# Redesigning a minibinder against an Azorhizobium cyclic nucleotide-binding protein

The target is a cyclic nucleotide-binding protein from Azorhizobium.

Target sequence: MSLDQDVVLLQSVPTFRALSAEALRALAISVEERRLSPGEVLFRAGEPADCGYVVRTGRIEVFTAKGDRRAQRLEVTPGGLVGEMALILERPRPADAVAIDAATVLRIPRTTFLRVLESFPEAAVELRKLIAQRVETVLRSLDGLRDKLETPVRPPARKG

Starting binder sequence: KKEKIKKIIDKLKDFVKKFKDGKGPDEEELEELIEAAKEDEEVYILAQQAIYYLLVFIVLSKF

Computed backbone of the complex, before any changes:
Amino acid sequence: MSLDQDVVLLQSVPTFRALSAEALRALAISVEERRLSPGEVLFRAGEPADCGYVVRTGRIEVFTAKGDRRAQRLEVTPGGLVGEMALILERPRPADAVAIDAATVLRIPRTTFLRVLESFPEAAVELRKLIAQRVETVLRSLDGLRDKLETPVRPPARKG
Amino acid sequence: KKEKIKKIIDKLKDFVKKFKDGKGPDEEELEELIEAAKEDEEVYILAQQAIYYLLVFIVLSKF
Repeated sequence: MSLDQDVVLLQSVPTFRALSAEALRALAISVEERRLSPGEVLFRAGEPADCGYVVRTGRIEVFTAKGDRRAQRLEVTPGGLVGEMALILERPRPADAVAIDAATVLRIPRTTFLRVLESFPEAAVELRKLIAQRVETVLRSLDGLRDKLETPVRPPARKG
Repeated sequence: KKEKIKKIIDKLKDFVKKFKDGKGPDEEELEELIEAAKEDEEVYILAQQAIYYLLVFIVLSKF
């Protein structure tokens, strides 16, 4: 796979749209391809996390195990990002990720991602703006949930 | 339960305000907020998202 093809794939990732073409090329140089067989585990919940993955081919299922059931199932297809928070935060994996079919993914180490941000500080500025917007969206969703839980009693109409 | 949701929202607003003033979230305060949110799945998911994004914002502010 050529560097140009990897840059195009990374450009398709919504989070990476905050990055300039130059920053994306720097990232693309340092990613590692990993191939997965159908059913192969990419990672398990609770494992230390040091990287994110972009799906190049195939499909990855992300889910939370609740007993013998899979909850909060998400299918990630090419151009999708798995383990996004691990690019920036050093916290355990919150979910399982398993290949649905034969897949290839690009591994992006956290150290690589942070080094790119050090080299291209305007990318960090743009990502902060994106993250701030996402926080505001979550707060609006919480307000909406609050409103749904409190069906307002209409004030009585004024007499006269 | 509805009063808990309001408190979680207020605490999240407080975290945003503290962040704007250059103060990051206290680890103990963060853990308490996550634990309080576990009682409602929708609230828990949204609180985790907000907390993760705030933590990411703090890390990104160092660049």

All structures and binding outcomes here are computed predictions, and none comes from an assay.

## Round 1: E42D/Y53L

The predicted outcome of the binder substitutions E42D/Y53L is essentially no change in engagement of the target. Both sit in helix 3. The shorter D42 still reaches target L145, while L53 keeps the tyrosine's contacts with target I131, R134 and V135 but lets go of V138. A leucine seems able to cover enough of this largely nonpolar patch. The starting design remains the current lead.

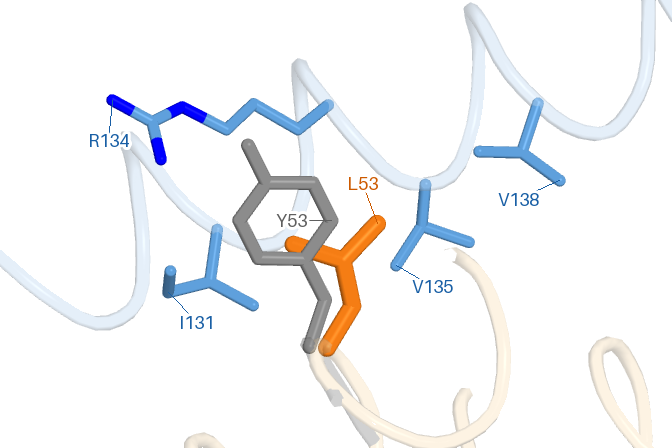
Y53L beside target I131, R134, V135 and V138, with the old side chain in gray, the new one in orange and target residues in blue. Each close-up shows one of several predicted models, with close polar atoms joined by dashes; only those that persist from model to model count as bonds in the text.

## Round 2: V43W/L60F/F63I

Predicted binding with V43W/L60F/F63I worsens sharply, and the substitutions are dropped. In the current lead, binder V43 only grazes target L145. Binder L60, late in helix 3, lies against target I88, L127 and R128, and the terminal F63 nestles among target L114, L117, E118 and A124. The variant cannot be placed reliably on the target, so its contacts offer no explanation. Extra bulk at 43 or 60, or loss of the ring at 63, could each be responsible.

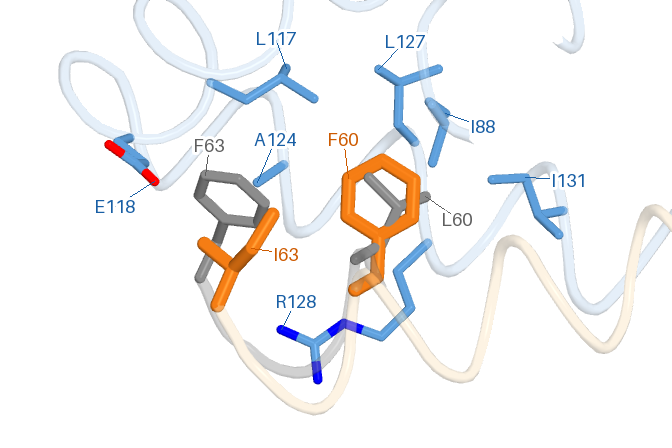
L60F and F63I with target I88, L117, E118, A124, L127, R128 and I131.

## Round 3: E42F/S61E/F63K

With E42F/S61E/F63K, affinity will probably fall steeply, so the current lead stands. Binder F42 leaves target L145 and only skims Q72, while binder E61 has as little contact with target R128 as the serine did. Binder K63 forms a salt bridge with target E118 but abandons L114, L117 and A124. Neither that ion pair nor a new one between binder E31 and target R91 appears to repay the lost nonpolar burial.

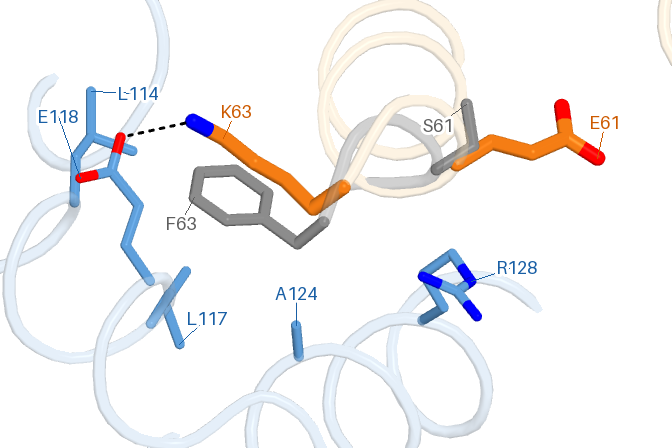
F63K and S61E near target L114, L117, E118, A124 and R128.

## Round 4: K2R/K6I/I51Q

Grafting K2R/K6I/I51Q onto the current lead improves its predicted grip, and all three are carried forward. In helix 1, binder R2 keeps the lysine's contact with target L149 and adds a hydrogen bond to its backbone. Binder I6 settles against target R146 and L149, where the lysine made only glancing contact with R146 and E150. Isoleucine suits both a leucine and the aliphatic stem of an arginine.

In helix 3, binder Q51 just reaches target R91. Binder D10 and K13 also gain contacts, suggesting that a better-seated helix 1 explains the gain, though no substitution is tested alone.

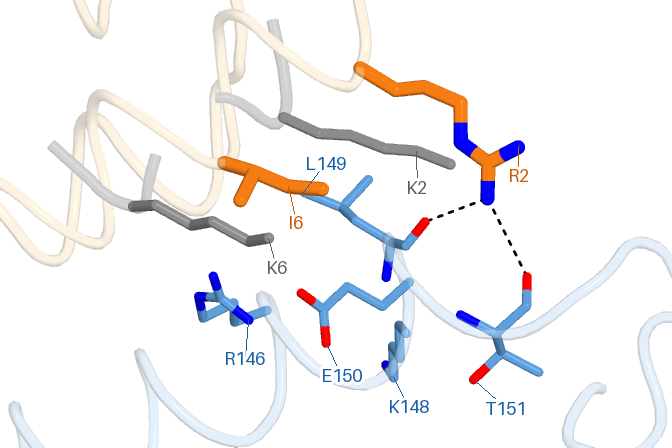
K6I and K2R alongside target R146, K148, L149, E150 and T151.

## Round 5: I9E/A50S/S61P

The predicted outcome of I9E/A50S/S61P is a large loss, and none is kept. Binder I9 lies against target L142, L145 and R146. A glutamate there forms a salt bridge with R146, but it loses L145 and brings its charge beside L142 and the like-charged D143. Binder I5 and I6 also lose target L149.

Binder S50 puts a hydroxyl against the nonpolar target V138, and binder P61, still scarcely touching target R128, may distort the end of helix 3. All three are plausible liabilities.

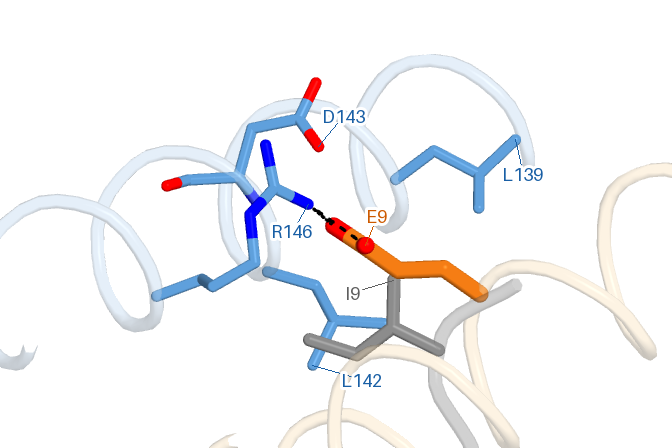
I9E with target L139, L142, D143 and R146, the old binder laid onto the new pose.

## Round 6: L12M/A50K

Modelled binding with L12M/A50K worsens greatly, and the pair is discarded. Binder M12 touches target L142 just as the leucine did, and binder K50, like the alanine, only brushes target V138. The contacts do not explain the drop. One possibility is that a charge is poorly accommodated so near the target's nonpolar face.

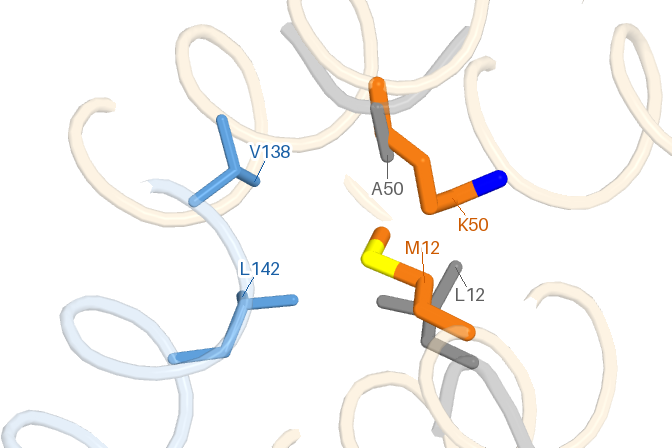
L12M and A50K beside target V138 and L142.

## Round 7: Y52L/L55K

With Y52L/L55K, affinity will probably stay put, and the current lead is retained. Binder L52 preserves the tyrosine's contacts with target M85 and L89 and adds R91. Binder K55 loses R91 but still leans on L89, presumably through its carbon chain. This part of helix 3 seems tolerant, with no evident need for a ring at 52.

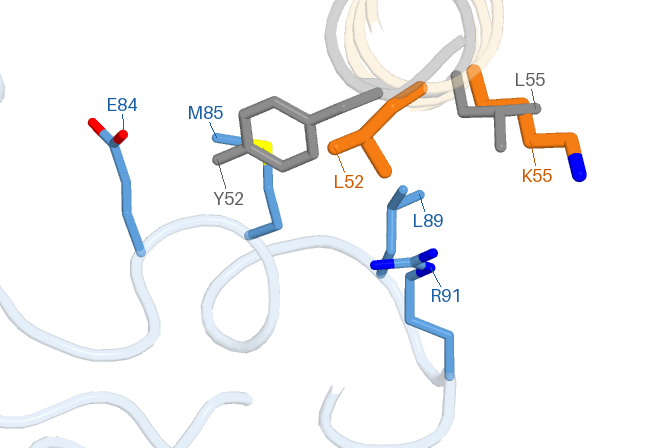
Y52L and L55K with target E84, M85, L89 and R91.

## Round 8: D10P/Q51F/F63Y

Adding D10P/Q51F/F63Y loosens the current lead's predicted grip, so they are set aside. Binder P10 gives up the aspartate's salt bridge with target R146 and places a helix breaker within helix 1, where binder I6, I9 and K13 each lose contact with a target partner. Binder Y63 keeps target L114, L117 and E118 but loses A124. Binder F51 makes fuller contact with target R91, apparently too little to compensate.

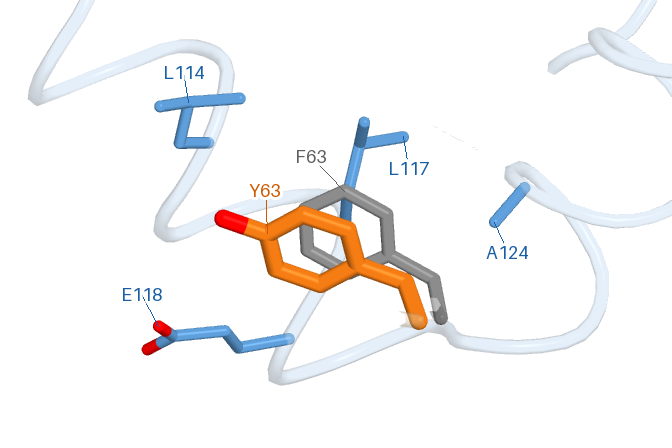
F63Y among target L114, L117, E118 and A124.

## Round 9: I6K/F63K

The computed outcome of I6K/F63K is a loss of engagement, and the current lead stays. Binder K6 keeps target L149 but trades R146 for a salt bridge with E150. Binder K63 again pairs with target E118 at the expense of L114, L117 and A124. As in round 3, new ion pairs seem a poor exchange for hydrophobic contact, perhaps because water competes for exposed charges.

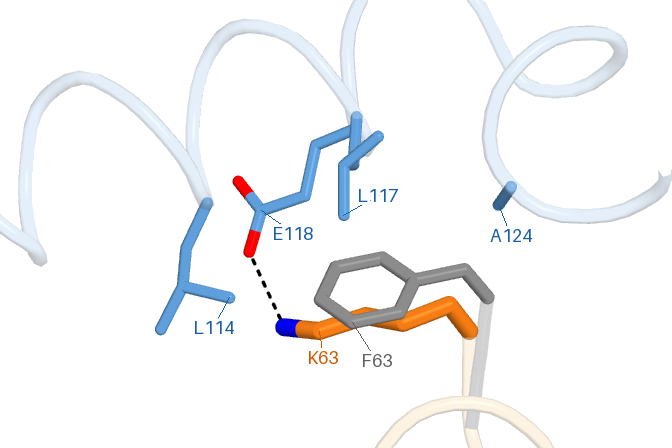
F63K with target L114, L117, E118 and A124.

## Round 10: R2S/I9V/F57L

Predicted binding with R2S/I9V/F57L holds, and the current lead is unchanged. Binder V9 loses target L145 but retains L142 and R146, and binder L57 meets target R128 and I131 as the phenylalanine did. Smaller nonpolar side chains appear adequate at both sites. Binder S2 loses the hydrogen bond to target L149 and most of its contact there, which suggests that this bond is dispensable.

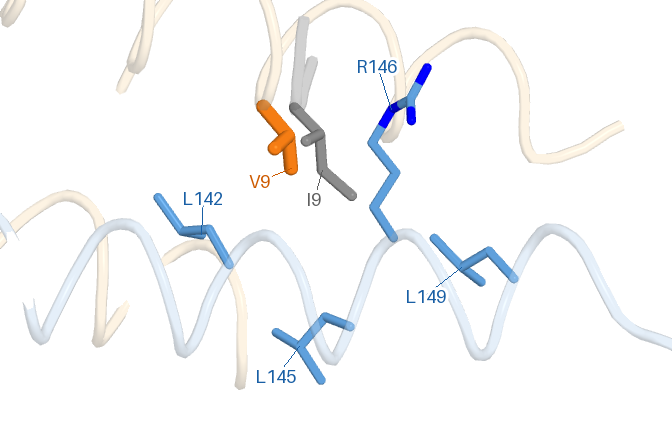
I9V beside target L142, L145, R146 and L149.

## Round 11: Y53F/L60T/F63Q

With Y53F/L60T/F63Q, affinity is expected to drop markedly, and none is adopted. Binder F53 keeps all of the tyrosine's target partners, making it the least likely cause. Binder T60 preserves the backbone hydrogen bond to target R128 but swaps L127 for A124, and binder Q63 finds no lasting partner. Binder Y52 and V56 also lose target L89. Making the binder's C-terminal end polar probably weakens a hydrophobic anchor.

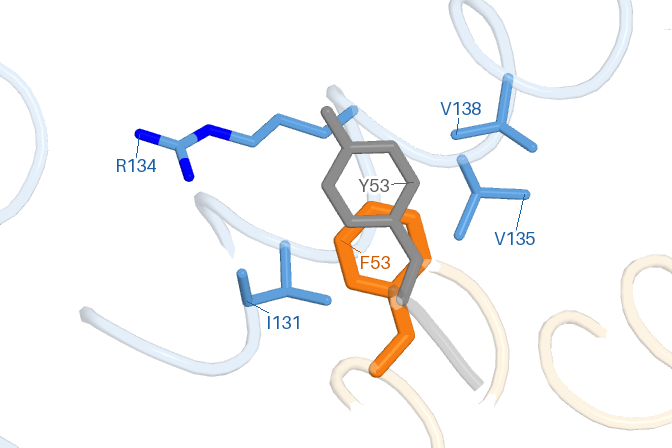
Y53F against target I131, R134, V135 and V138.

## Round 12: K20L/Y52D/V56A

Introducing K20L/Y52D/V56A tightens the predicted grip, and this variant becomes the current lead. Binder L20, in helix 1, exchanges a salt bridge with target E136 for nonpolar contact with V135. Binder D52 stays against target M85 and L89 and adds a salt bridge with R91, so this ion pair comes without surrendering the nonpolar neighbors.

Binder A56 keeps target I88 and L89 but no longer reaches I131. The smaller side chains at 52 and 56 may let helix 3 settle differently, since binder Q51 now hydrogen-bonds to target R91 and binder Y53 reaches target M85. Binder E41 also pairs with target K66. The credit belongs to the set as a whole.

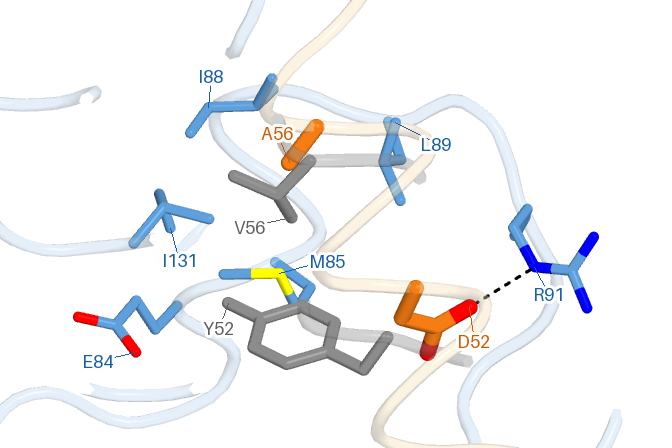
V56A and Y52D with target E84, M85, I88, L89, R91 and I131.

## Round 13: R2K/L12P

The predicted outcome of R2K/L12P is weaker engagement, and both are dropped. Binder K2 only skims target K148 and L149, while binder P12 moves from target L142 to L139. Binder I6 and D10 lose target R146, and binder I9 loses target L145. Since serine was tolerated at 2, the likelier cause is proline disturbing helix 1.

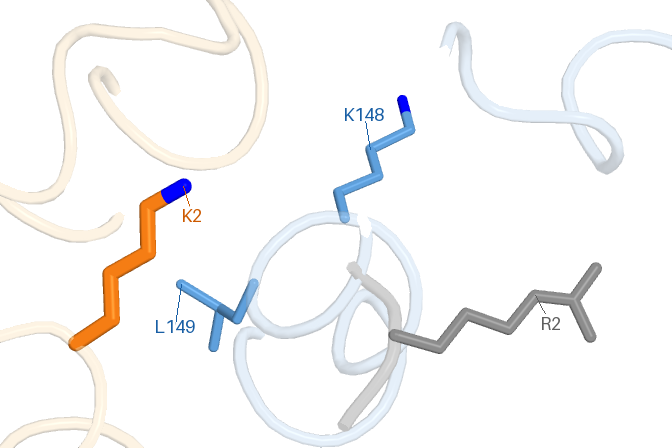
R2K near target K148 and L149, the old binder laid onto the new pose.

## Round 14: K13F/L54Y

Computed binding with K13F/L54Y worsens, leaving the current lead in place. Binder F13 retains target L139 and L142 but cannot form the lysine's salt bridge with D143. Binder Y54 makes no persistent contact, whereas the leucine grazed target V135. Binder I6 and D10 lose target R146, and binder L46 loses target V138. The added rings seem to buy little while costing an ion pair.

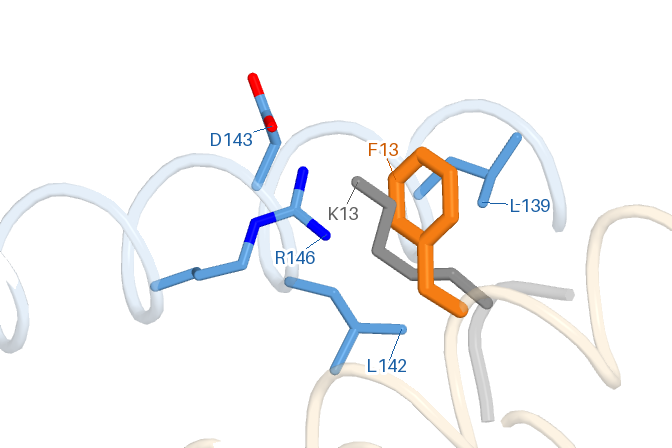
K13F beside target L139, L142, D143 and R146.

## Round 15: E41D/S61L

With E41D/S61L, affinity is predicted to remain about the same, and neither is carried forward. Binder D41 maintains the salt bridge with target K66, so either acid seems to serve. Binder L61 rests more fully on target R128 than the serine did, without a discernible benefit.

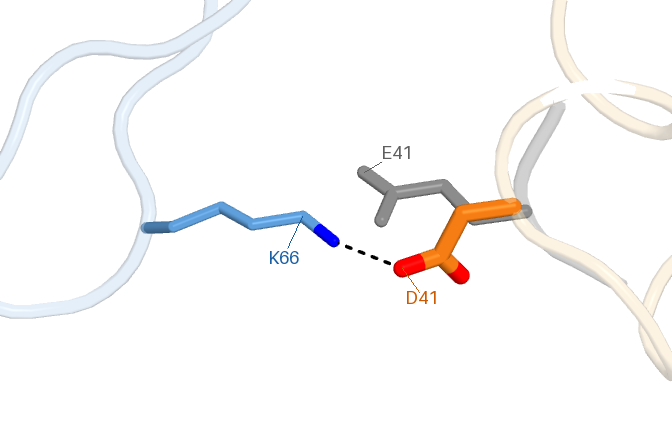
E41D with target K66.

## Round 16: A50L/V59R

Grafting A50L/V59R onto the current lead strengthens its predicted hold, and both are kept. Binder L50 reaches target V135 and V138, where alanine only brushed V138. Given the losses in variants carrying serine or lysine here, the site appears to favor a nonpolar side chain. Binder R59 keeps target I88 and extends to L114, plausibly using its long aliphatic stem.

Binder K13 loses target L139 and L142, and binder L20 loses target V135, yet the predicted balance is favorable. The shares of the two substitutions cannot be separated.

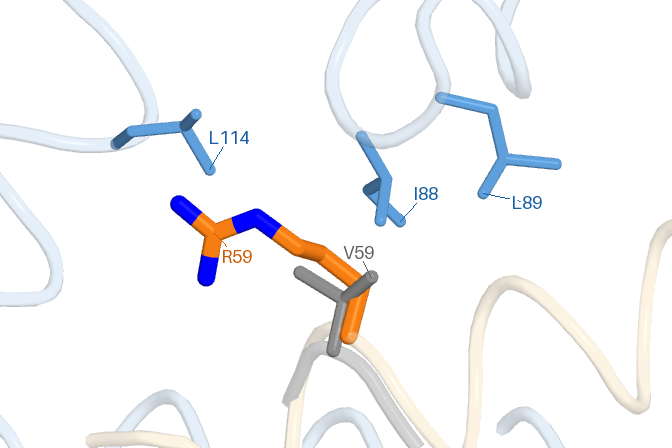
V59R with target I88, L89 and L114.

## The final design

The best design overall combines K2R/K6I/I51Q, K20L/Y52D/V56A and A50L/V59R. It is predicted to bind far better than the starting design, and its interface is modelled with confidence.

Final binder sequence: KREKIIKIIDKLKDFVKKFLDGKGPDEEELEELIEAAKEDEEVYILAQQLQDYLLAFIRLSKF

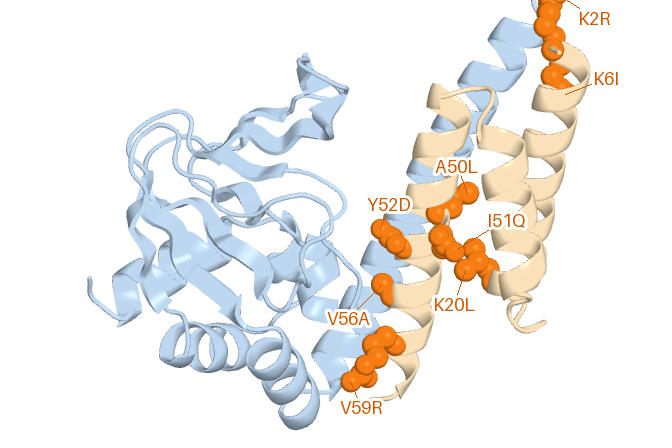
The whole final complex, with the target in pale blue, the binder in pale orange and side chains that differ from the start as orange spheres.

## What this target wants from a binder

The predictions favor broad nonpolar coverage of the target's helical surface from L127 to L149. In binder helix 1, I5, I6, I9, L12 and V16 cover target L139 through L149. In helix 3, L46, L50, Y53 and F57 continue along target L142, V138, V135 and I131. Somewhat smaller hydrophobic residues appear acceptable at binder positions 9, 53 and 57.

At the binder's C-terminal end, the predictions favor keeping L60 against target I88, L127 and R128, and F63 among target L114, L117, E118 and A124. Every variant that replaces either fares worse, although always alongside other substitutions. Nearby, alanine at binder position 56 and a long side chain at 59 appear to suit the surface around target I88.

Charges are favored where they complement this packing: binder D10 with target R146, binder K13 with target D143, an acid at binder position 41 with target K66, and binder D52, supported by Q51, with target R91. The predictions argue against prolines within the binding helices, polar residues at binder positions 9, 50, 60 and 63, and salt bridges gained by giving up a well-buried hydrophobic side chain.